Client: Which surface of the bacterial transcription elongation factor GreA is this nanobody modelled to cover?

Consultant: A patch of beta strands with neighbouring loops and a short helical turn, where charged and nonpolar side chains lie close together. All the structures and outcomes here are computed predictions, and none has been measured.

Client: Here is the target: MRVPIRKSGKFTNLKQDPYITREKCEELKARLERLKKVSQPRTIAEVKRLAADGDFSENAAYQIAKGKLRGINQRILEIEDLLKRAIIIELQKNNGTVQLGSIVTVEANGKQKIYQILGSAETDPDKGIISRNSPIGRNLIGKRVGDVVIIHLNKEFRYKIIKIS

And here is the starting nanobody, numbered sequentially along the chain rather than by an antibody scheme: DVQLVESGGGLVQAGGSLRLSCAASGFTSGDYFLYWGRQAPGKGREWVSFIRTDLGRTAYASSVKGRFTISRDNAKNTLYLQMNNLKPEDTALYYCAKAPSLQSWLTDASWGQGTQVTVSS

In silico complex, binder last:
Amino acid sequence: MRVPIRKSGKFTNLKQDPYITREKCEELKARLERLKKVSQPRTIAEVKRLAADGDFSENAAYQIAKGKLRGINQRILEIEDLLKRAIIIELQKNNGTVQLGSIVTVEANGKQKIYQILGSAETDPDKGIISRNSPIGRNLIGKRVGDVVIIHLNKEFRYKIIKIS
Amino acid sequence: DVQLVESGGGLVQAGGSLRLSCAASGFTSGDYFLYWGRQAPGKGREWVSFIRTDLGRTAYASSVKGRFTISRDNAKNTLYLQMNNLKPEDTALYYCAKAPSLQSWLTDASWGQGTQVTVSS
């Protein structure tokens, strides 16, 4: 039976880029194996057990278990699609410019901040891990140490690039 | 009330090696980035290396890449920095730190007294 493809979360119409690190690729493969070999079979058995107890079309436990199974199935499909499209970024020596994979130290308002620019599958902006398509990331790509970038969001932010690693 | 205690510094000839240790009473599962930083005389503090606790991925400043290796012993709750092929410009007070994000590594870190590394030419 084919599981329907669903869009997830806000901005799901924005294209997820295919770039992931090798470490993330291996983590996704391991997660996929656990979902297929442990989580899915366990939840299928739970659904079957609850269905076998009779009269349970309105049973809250049965409905929760079915929802959990749908979530697992959707996650499997998402990981499989990402792994099928994946392009591994290797950490490279930079040539003096900010590139995908770079770790960039900037100075803003007298304080140093570090960003790492990775693919959208690994971003966590609250931790400083951003995509090259983010407002900060796209302004940093291609820049060199000493460059000042101006980032326009709801107000103007000024970052000076101190170090690229 | 987390305490980070650095050790292993000293005086070494250029080309030599040292291994720094950072013993912590408080490396916890919520500490996403563990760092070595340094401050040379008359200069600002800079990061040297970090390890991400969620994926084990390491990163190095370009000035030390290939010479320094960060590692972690979870059983001893200890962070290490192996420093090889030391150069006079590596002379600095070395600190370990922990932080929840790359953006806050200076502001949210606890810094102890540090351990002095001096590399003679």
């Amino acid at each position: 039976m084919r599981v329907p493809i669903r869009k997830s979360g806000k901005f799901t119409n924005l294209k997820q880029d295919p770039y992931i690190t090798r470490e993330k690729c291996e983590e996704l493969k391991a997660r996929l194996e656990r979902l297929k070999k442990v989580s899915q079979p366990r939840t299928i058995a739970e659904v079957k057990r609850l269905a076998a107890d009779g009269d349970f079309s309105e049973n809250a436990a049965y409905q929760i278990a079915k929802g959990k199974l749908r979530g697992i199935n959707q996650r499997i499909l998402e990981i499989e699609d990402l792994l099928k499209r994946a392009i591994i970024i290797e950490l490279q020596k930079n040539n003096g410019t900010v590139q995908l994979g770079s770790i960039v130290t900037v100075e803003a308002n007298g304080k140093q901040k570090i960003y790492q620019i990775l693919g959208s599958a690994e971003t966590d902006p609250d931790k400083g891990i951003i995509s090259r398509n983010s407002p900060i990331g796209r302004n940093l790509i291609g820049k060199r140490v000493g460059d000042v970038v101006i980032i326009h969001l709801n107000k103007e932010f000024r970052y000076k690039i101190i170090k690229i690693s | 009330d987390v305490q980070l205690v650095e050790s292993g510094g000293g005086l070494v000839q250029a080309g030599g090696s040292l291994r720094l240790s950072c013993a912590a009473s408080g490396f916890t599962s919520g500490d996403y980035f563990l760092y070595w930083g340094r401050q040379a005389p008359g200069k600002g503090r800079e990061w040297v290396s970090f390890i991400r606790t969620d994926l084990g991925r390491t990163a190095y400043a370009s000035s030390v890449k290939g010479r320094f290796t960060i590692s972690r012993d979870n059983a001893k709750n200890t962070l290490y920095l192996q420093m090889n092929n030391l150069k006079p410009e590596d002379t600095a007070l070395y600190y370990c730190a922990k932080a929840p994000s790359l953006q806050s590594w200076l502001t949210d870190a606890s810094w102890g007294q540090g351990t002095q590394v001096t590399v003679s030419s």

True or false: relative to the start, Y32S, D54R and Q103F together are predicted to favor binding.

Consultant: False; they are predicted to disfavor it. The binder loses an aromatic ring in CDR1, reverses a charge in CDR2 and gains a ring in CDR3. Neither the start nor this candidate has a reliable placement on GreA, so contacts cannot explain the result. The start remains the incumbent, meaning the best design so far, on which each candidate is built.

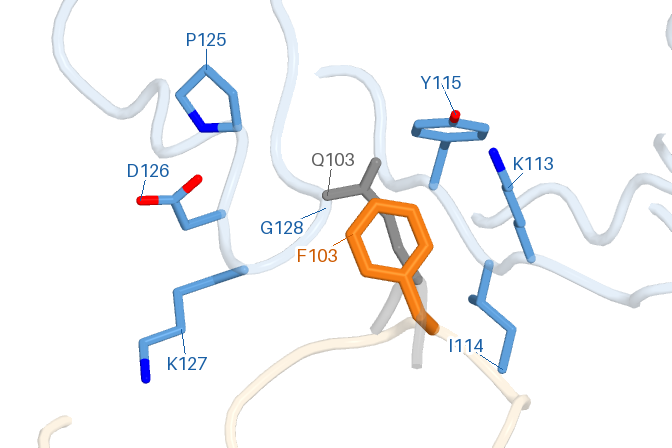
The binder's Q103F change, with the old side chain in gray, the new one in orange and target residues, including Y115, P125 and G128, in blue. Only one of the repeated predictions is pictured each time, with dashes for its possible hydrogen bonds; only those that persist from model to model count as bonds in the text.

Client: Would the variant with R57N, Q103P and W105F hurt the binder's predicted grip?

Consultant: Yes, it is expected to weaken binding. CDR2 gives up a positive charge, while CDR3 takes on a proline, which restricts the backbone, and a smaller aromatic ring. The placement is still uncertain, and no single change can be blamed.

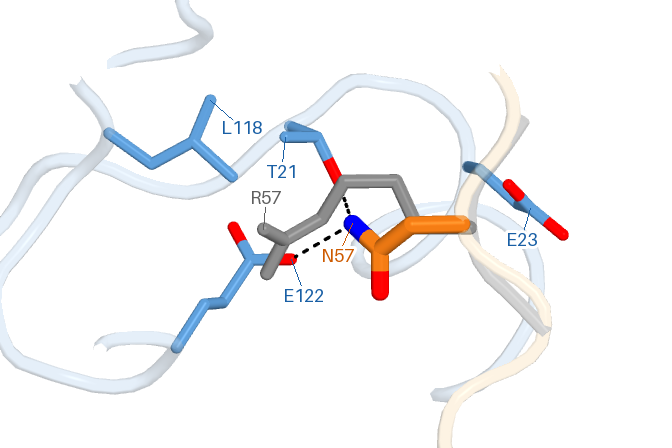
R57N with target residues T21, E23, L118 and E122, the old binder laid onto the new pose.

Client: Hypothetically, would L55G, R57N and Q103P make modelled binding worse or better?

Consultant: Worse. The binder keeps W105 this time, and trades a CDR2 leucine for flexible glycine. R57N and Q103P are shared with the previous candidate, which casts suspicion on them, but neither appears alone and there is no dependable interface to inspect.

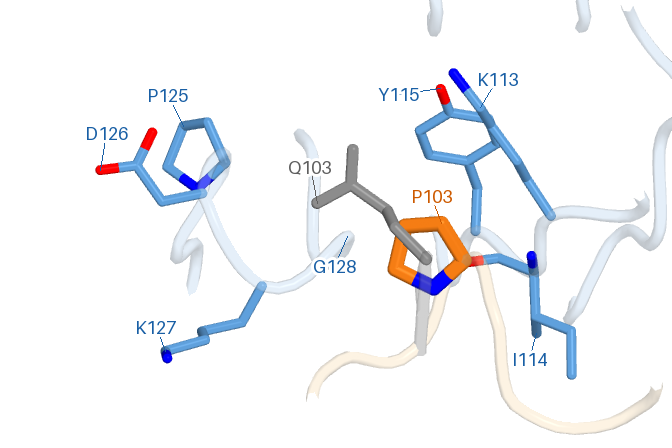
Q103P with target residues K113 to Y115 and P125 to G128.

Client: Suppose I introduce Y32D, R57T, L102V and Q103D. What happens to binding?

Consultant: Predicted binding decreases. These changes shift all three binder loops toward negative charge and shorten a nonpolar side chain in CDR3. Without a settled placement, I cannot say whether charge or shape matters more.

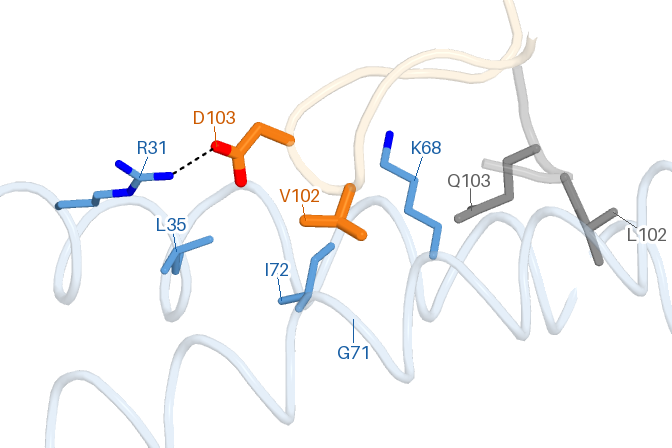
Q103D and L102V with target residues R31, L35, K68, G71 and I72, the old binder laid onto the new pose.

Client: If Y32K alone were made, would you call the result a stronger or weaker binder?

Consultant: Weaker, by prediction. A flexible, positively charged side chain replaces the CDR1 ring. As a lone change, it suggests that tyrosine suits this position better than lysine in the starting design, though there are no trustworthy contacts to show why.

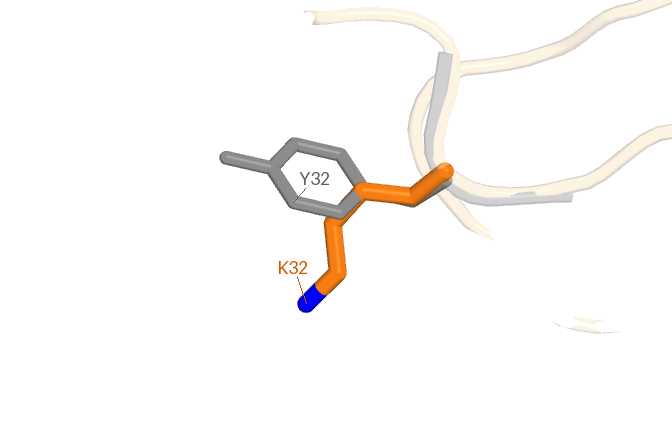
Y32K, with the old binder laid onto the new pose and no target residue near enough to draw.

Client: True or false: relative to the incumbent, R52W would favor binding in the model.

Consultant: False; the model has it disfavoring binding. A CDR2 arginine, able to form salt bridges, becomes a bulky, neutral tryptophan. The extra nonpolar surface brings no well-defined complex, and the cause of the decline stays open.

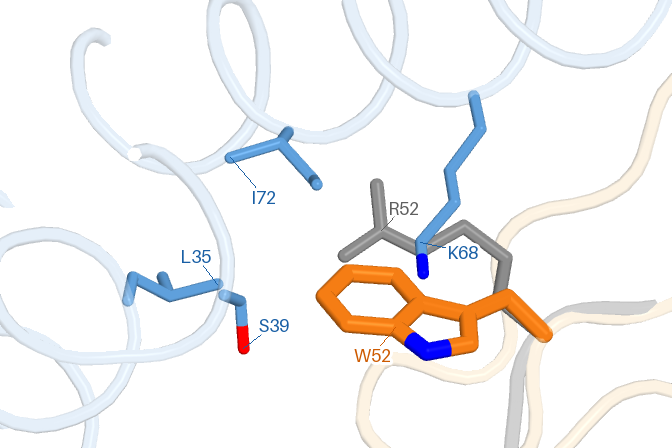
R52W with target residues L35, S39, K68 and I72, the old binder laid onto the new pose.

Client: Would R52S hurt the predicted grip?

Consultant: Yes, it is also expected to weaken binding, again with no clear placement. Since both a large ring and a small polar side chain do worse at binder position 52, I infer that arginine's charge or reach is useful. The start is still the incumbent.

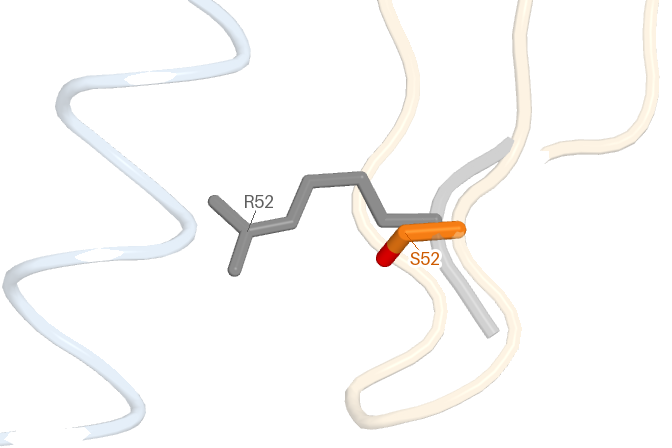
R52S, with the old binder laid onto the new pose and no target residue near enough to draw.

Client: Would S29D, G30D, D54I and Q103R, hypothetically, make this binder worse or better?

Consultant: Worse, in the prediction. CDR1 gains adjacent acidic residues, CDR2 swaps an acid for a nonpolar side chain, and CDR3 gains a positive charge. Their effects cannot be separated, and the complex is too uncertain to interpret.

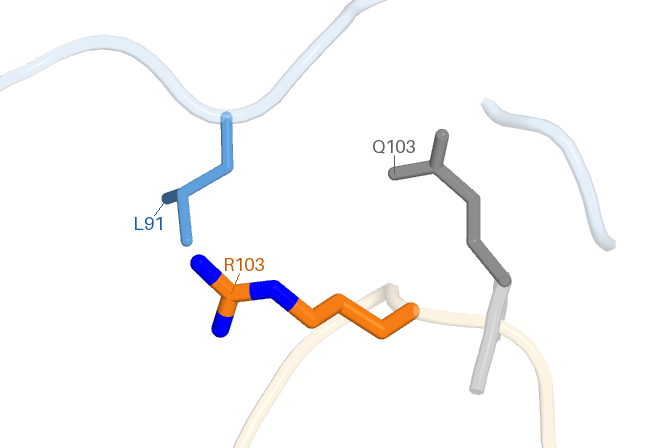
Q103R with target residue L91, the old binder laid onto the new pose.

Client: Say I introduce T107D. What happens to binding?

Consultant: Predicted binding increases, and this candidate becomes the incumbent. Where the design with T107 has no reliable placement, this one settles onto the target, with D107 in CDR3 just grazing the target's K111. A negative charge near a lysine is plausibly favorable, but so faint a contact hardly explains the whole result. Aspartate may also influence the shape of the loop.

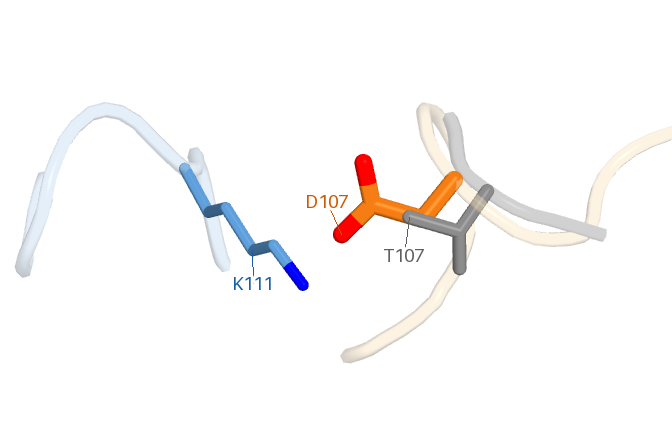
T107D with target residue K111.

Client: If Q103F were made on top of T107D, would you call the result stronger or weaker?

Consultant: Far weaker, as computed. In the incumbent, the binder's Q103 rests against the target's Y115 and G128 and hydrogen-bonds to the backbone of its P125. With phenylalanine, the binder no longer has a dependable placement. The ring is bulkier and cannot make that hydrogen bond, so it probably fits poorly against this stretch of polar backbone.

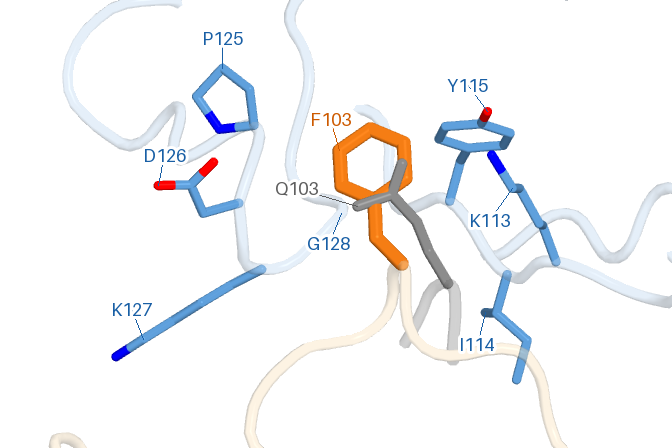
Q103F with target residues K113 to Y115 and P125 to G128.

Client: True or false: relative to the incumbent, F33Q is predicted to favor binding.

Consultant: False; it is predicted to disfavor binding strongly. The binder's F33, in CDR1, lies against the target's K127, and with glutamine there the placement becomes uncertain. Lysine has a long hydrocarbon stem beneath its charged tip, and a flat ring probably covers it better than a polar amide does. F33 stays.

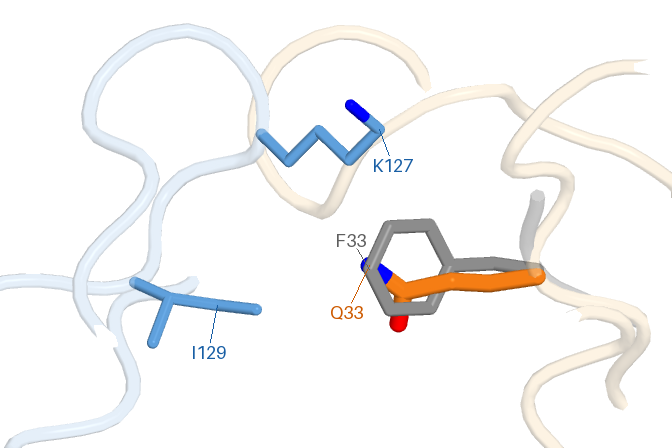
F33Q with target residues K127 and I129, the variant laid onto the earlier design's pose.

Client: Would the variant with Y32Q, D54S and Q103M hurt the modelled grip?

Consultant: No, it is predicted to improve it, and all three changes join T107D in the new incumbent. The binder's M103 loses glutamine's hydrogen bond to the target's P125, but keeps contact with the target's Y115 and G128 and extends it to K113 and D126. Flexible methionine may fit where rigid phenylalanine struggles.

Binder position 32 gives up its contact with the target's K127, while the binder's neighbouring D31 now leans on that lysine and forms a backbone hydrogen bond with it, although D31 also comes near the target's like-charged D124. Binder position 54 has no lasting contact before or after. The gain belongs to the set, since no change is isolated.

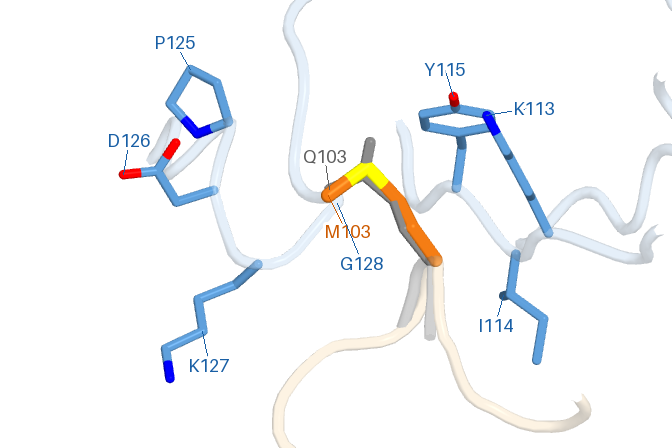
Q103M with target residues including K113, Y115, D126 and G128.

Client: Hypothetically, would Q32Y, L55G, S101A and M103Q make binding worse or better?

Consultant: Better, according to the prediction, so this candidate takes over as incumbent. The binder's restored Q103 gives up methionine's packing against the target's K113 and D126 but still sits against Y115 and G128. It now hydrogen-bonds to the target's backbone at P125, D126 and G128, and pairs main chain to main chain with the target's I114.

The binder's A101 touches the target's K127, as serine does, and binder positions 32 and 55 have no persistent contact on either side of the change. Elsewhere, the framework's W47 gains packing against the target's K163. Q103 is more extensively bonded than in the design carrying only T107D, so the surrounding changes may help the loops seat themselves, though none can take individual credit.

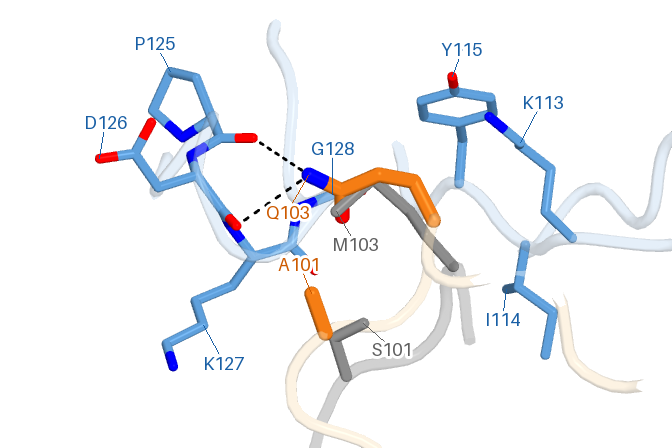
M103Q and S101A with target residues K113 to Y115 and P125 to G128.

Client: Suppose I introduce D31R, R57L and S104K. What happens to binding?

Consultant: Predicted binding falls sharply, and the incumbent stays. D31R looks attractive locally, turning a like-charge encounter with the target's D124 into a salt bridge while preserving the contacts with its K127. But R57L exchanges a salt bridge to the target's E122 for packing against its T21 and E23. The binder's S104 brushes the target's Q112 and K113, whereas K104 finds no steady partner.

The binder's W47 also loses its packing and backbone hydrogen bond with the target's K163, and the binder's R52 shifts its packing from the target's K127 to I129. These losses plausibly outweigh the new salt bridge, but the effect of D31R alone is unknown.

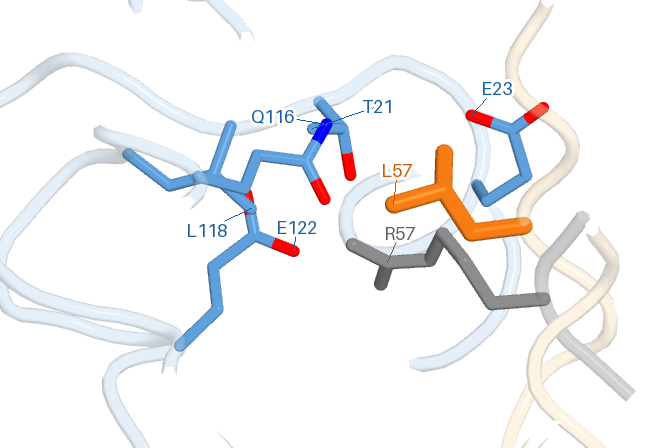
R57L with target residues T21, E23, Q116, L118 and E122.

Client: If D31E, F50Y and L102Q were made, would you call the result stronger or weaker?

Consultant: Much weaker, by prediction, so none is carried forward. In the incumbent, the binder's L102 nestles against the target's I114 and G128, with main-chain hydrogen bonds to I114 and K127, and the binder's F50 lies on the target's I103. L102Q and F50Y add polarity at these nonpolar contacts, while D31E keeps a negative charge at a position close to the target's D124. The added polarity is a reasonable suspect, but the changes come together and the candidate has no reliable placement to examine.

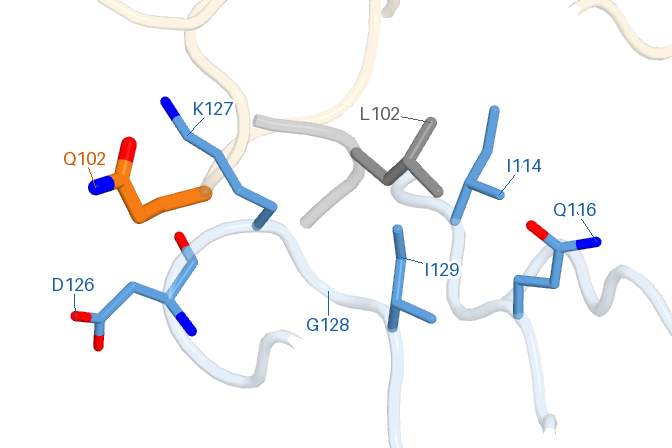
L102Q with target residues including I114, K127 and G128, the variant laid onto the earlier design's pose.

Client: Which design comes out best overall?

Consultant: The one carrying D54S, L55G, S101A and T107D: DVQLVESGGGLVQAGGSLRLSCAASGFTSGDYFLYWGRQAPGKGREWVSFIRTSGGRTAYASSVKGRFTISRDNAKNTLYLQMNNLKPEDTALYYCAKAPALQSWLDDASWGQGTQVTVSS

It is predicted to bind far better than the start, although its modelled interface is only moderately certain.

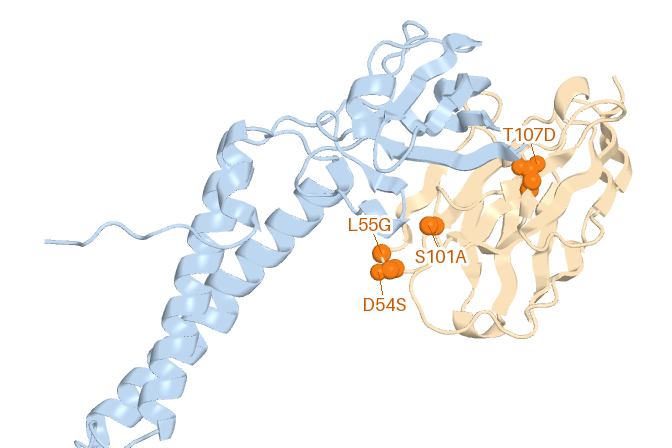
The whole final complex, with the target in pale blue, the binder in pale orange and the side chains that differ from the start as orange spheres.

Client: What does this target want from a binder?

Consultant: The predictions favor a CDR3 that pairs with the target's backbone, through binder residues L102 and Q103 at the target's I114, and binder L106 at the target's Q112. They favor a nonpolar side chain at binder position 102 and a hydrogen-bonding glutamine at 103, where methionine also appears in an improved candidate. Further along, the binder's W105 covers the target's A108 and K111 to K113. The binder's acidic D107 and D108 meet that same K111, with D108 making the salt bridge.

Around this core, the modelled binder surrounds the target's K127 with aromatic F33, small A101, D31 and R52. Its arginines R52 and R57 pair with the target's D124 and E122, respectively. Its aromatic W47 and F50 cover the target's I103, and its framework E46 pairs with the target's K163. Several of these roles rest on the structure alone, without an isolated change to support them.

The predictions argue most directly against phenylalanine at binder position 103 and glutamine at 33 and, in the starting design, against lysine at 32 and tryptophan or serine at 52. More tentatively, because the evidence comes from combined changes, they favor keeping R57, avoiding proline at 103 and keeping polar groups away from positions 50 and 102.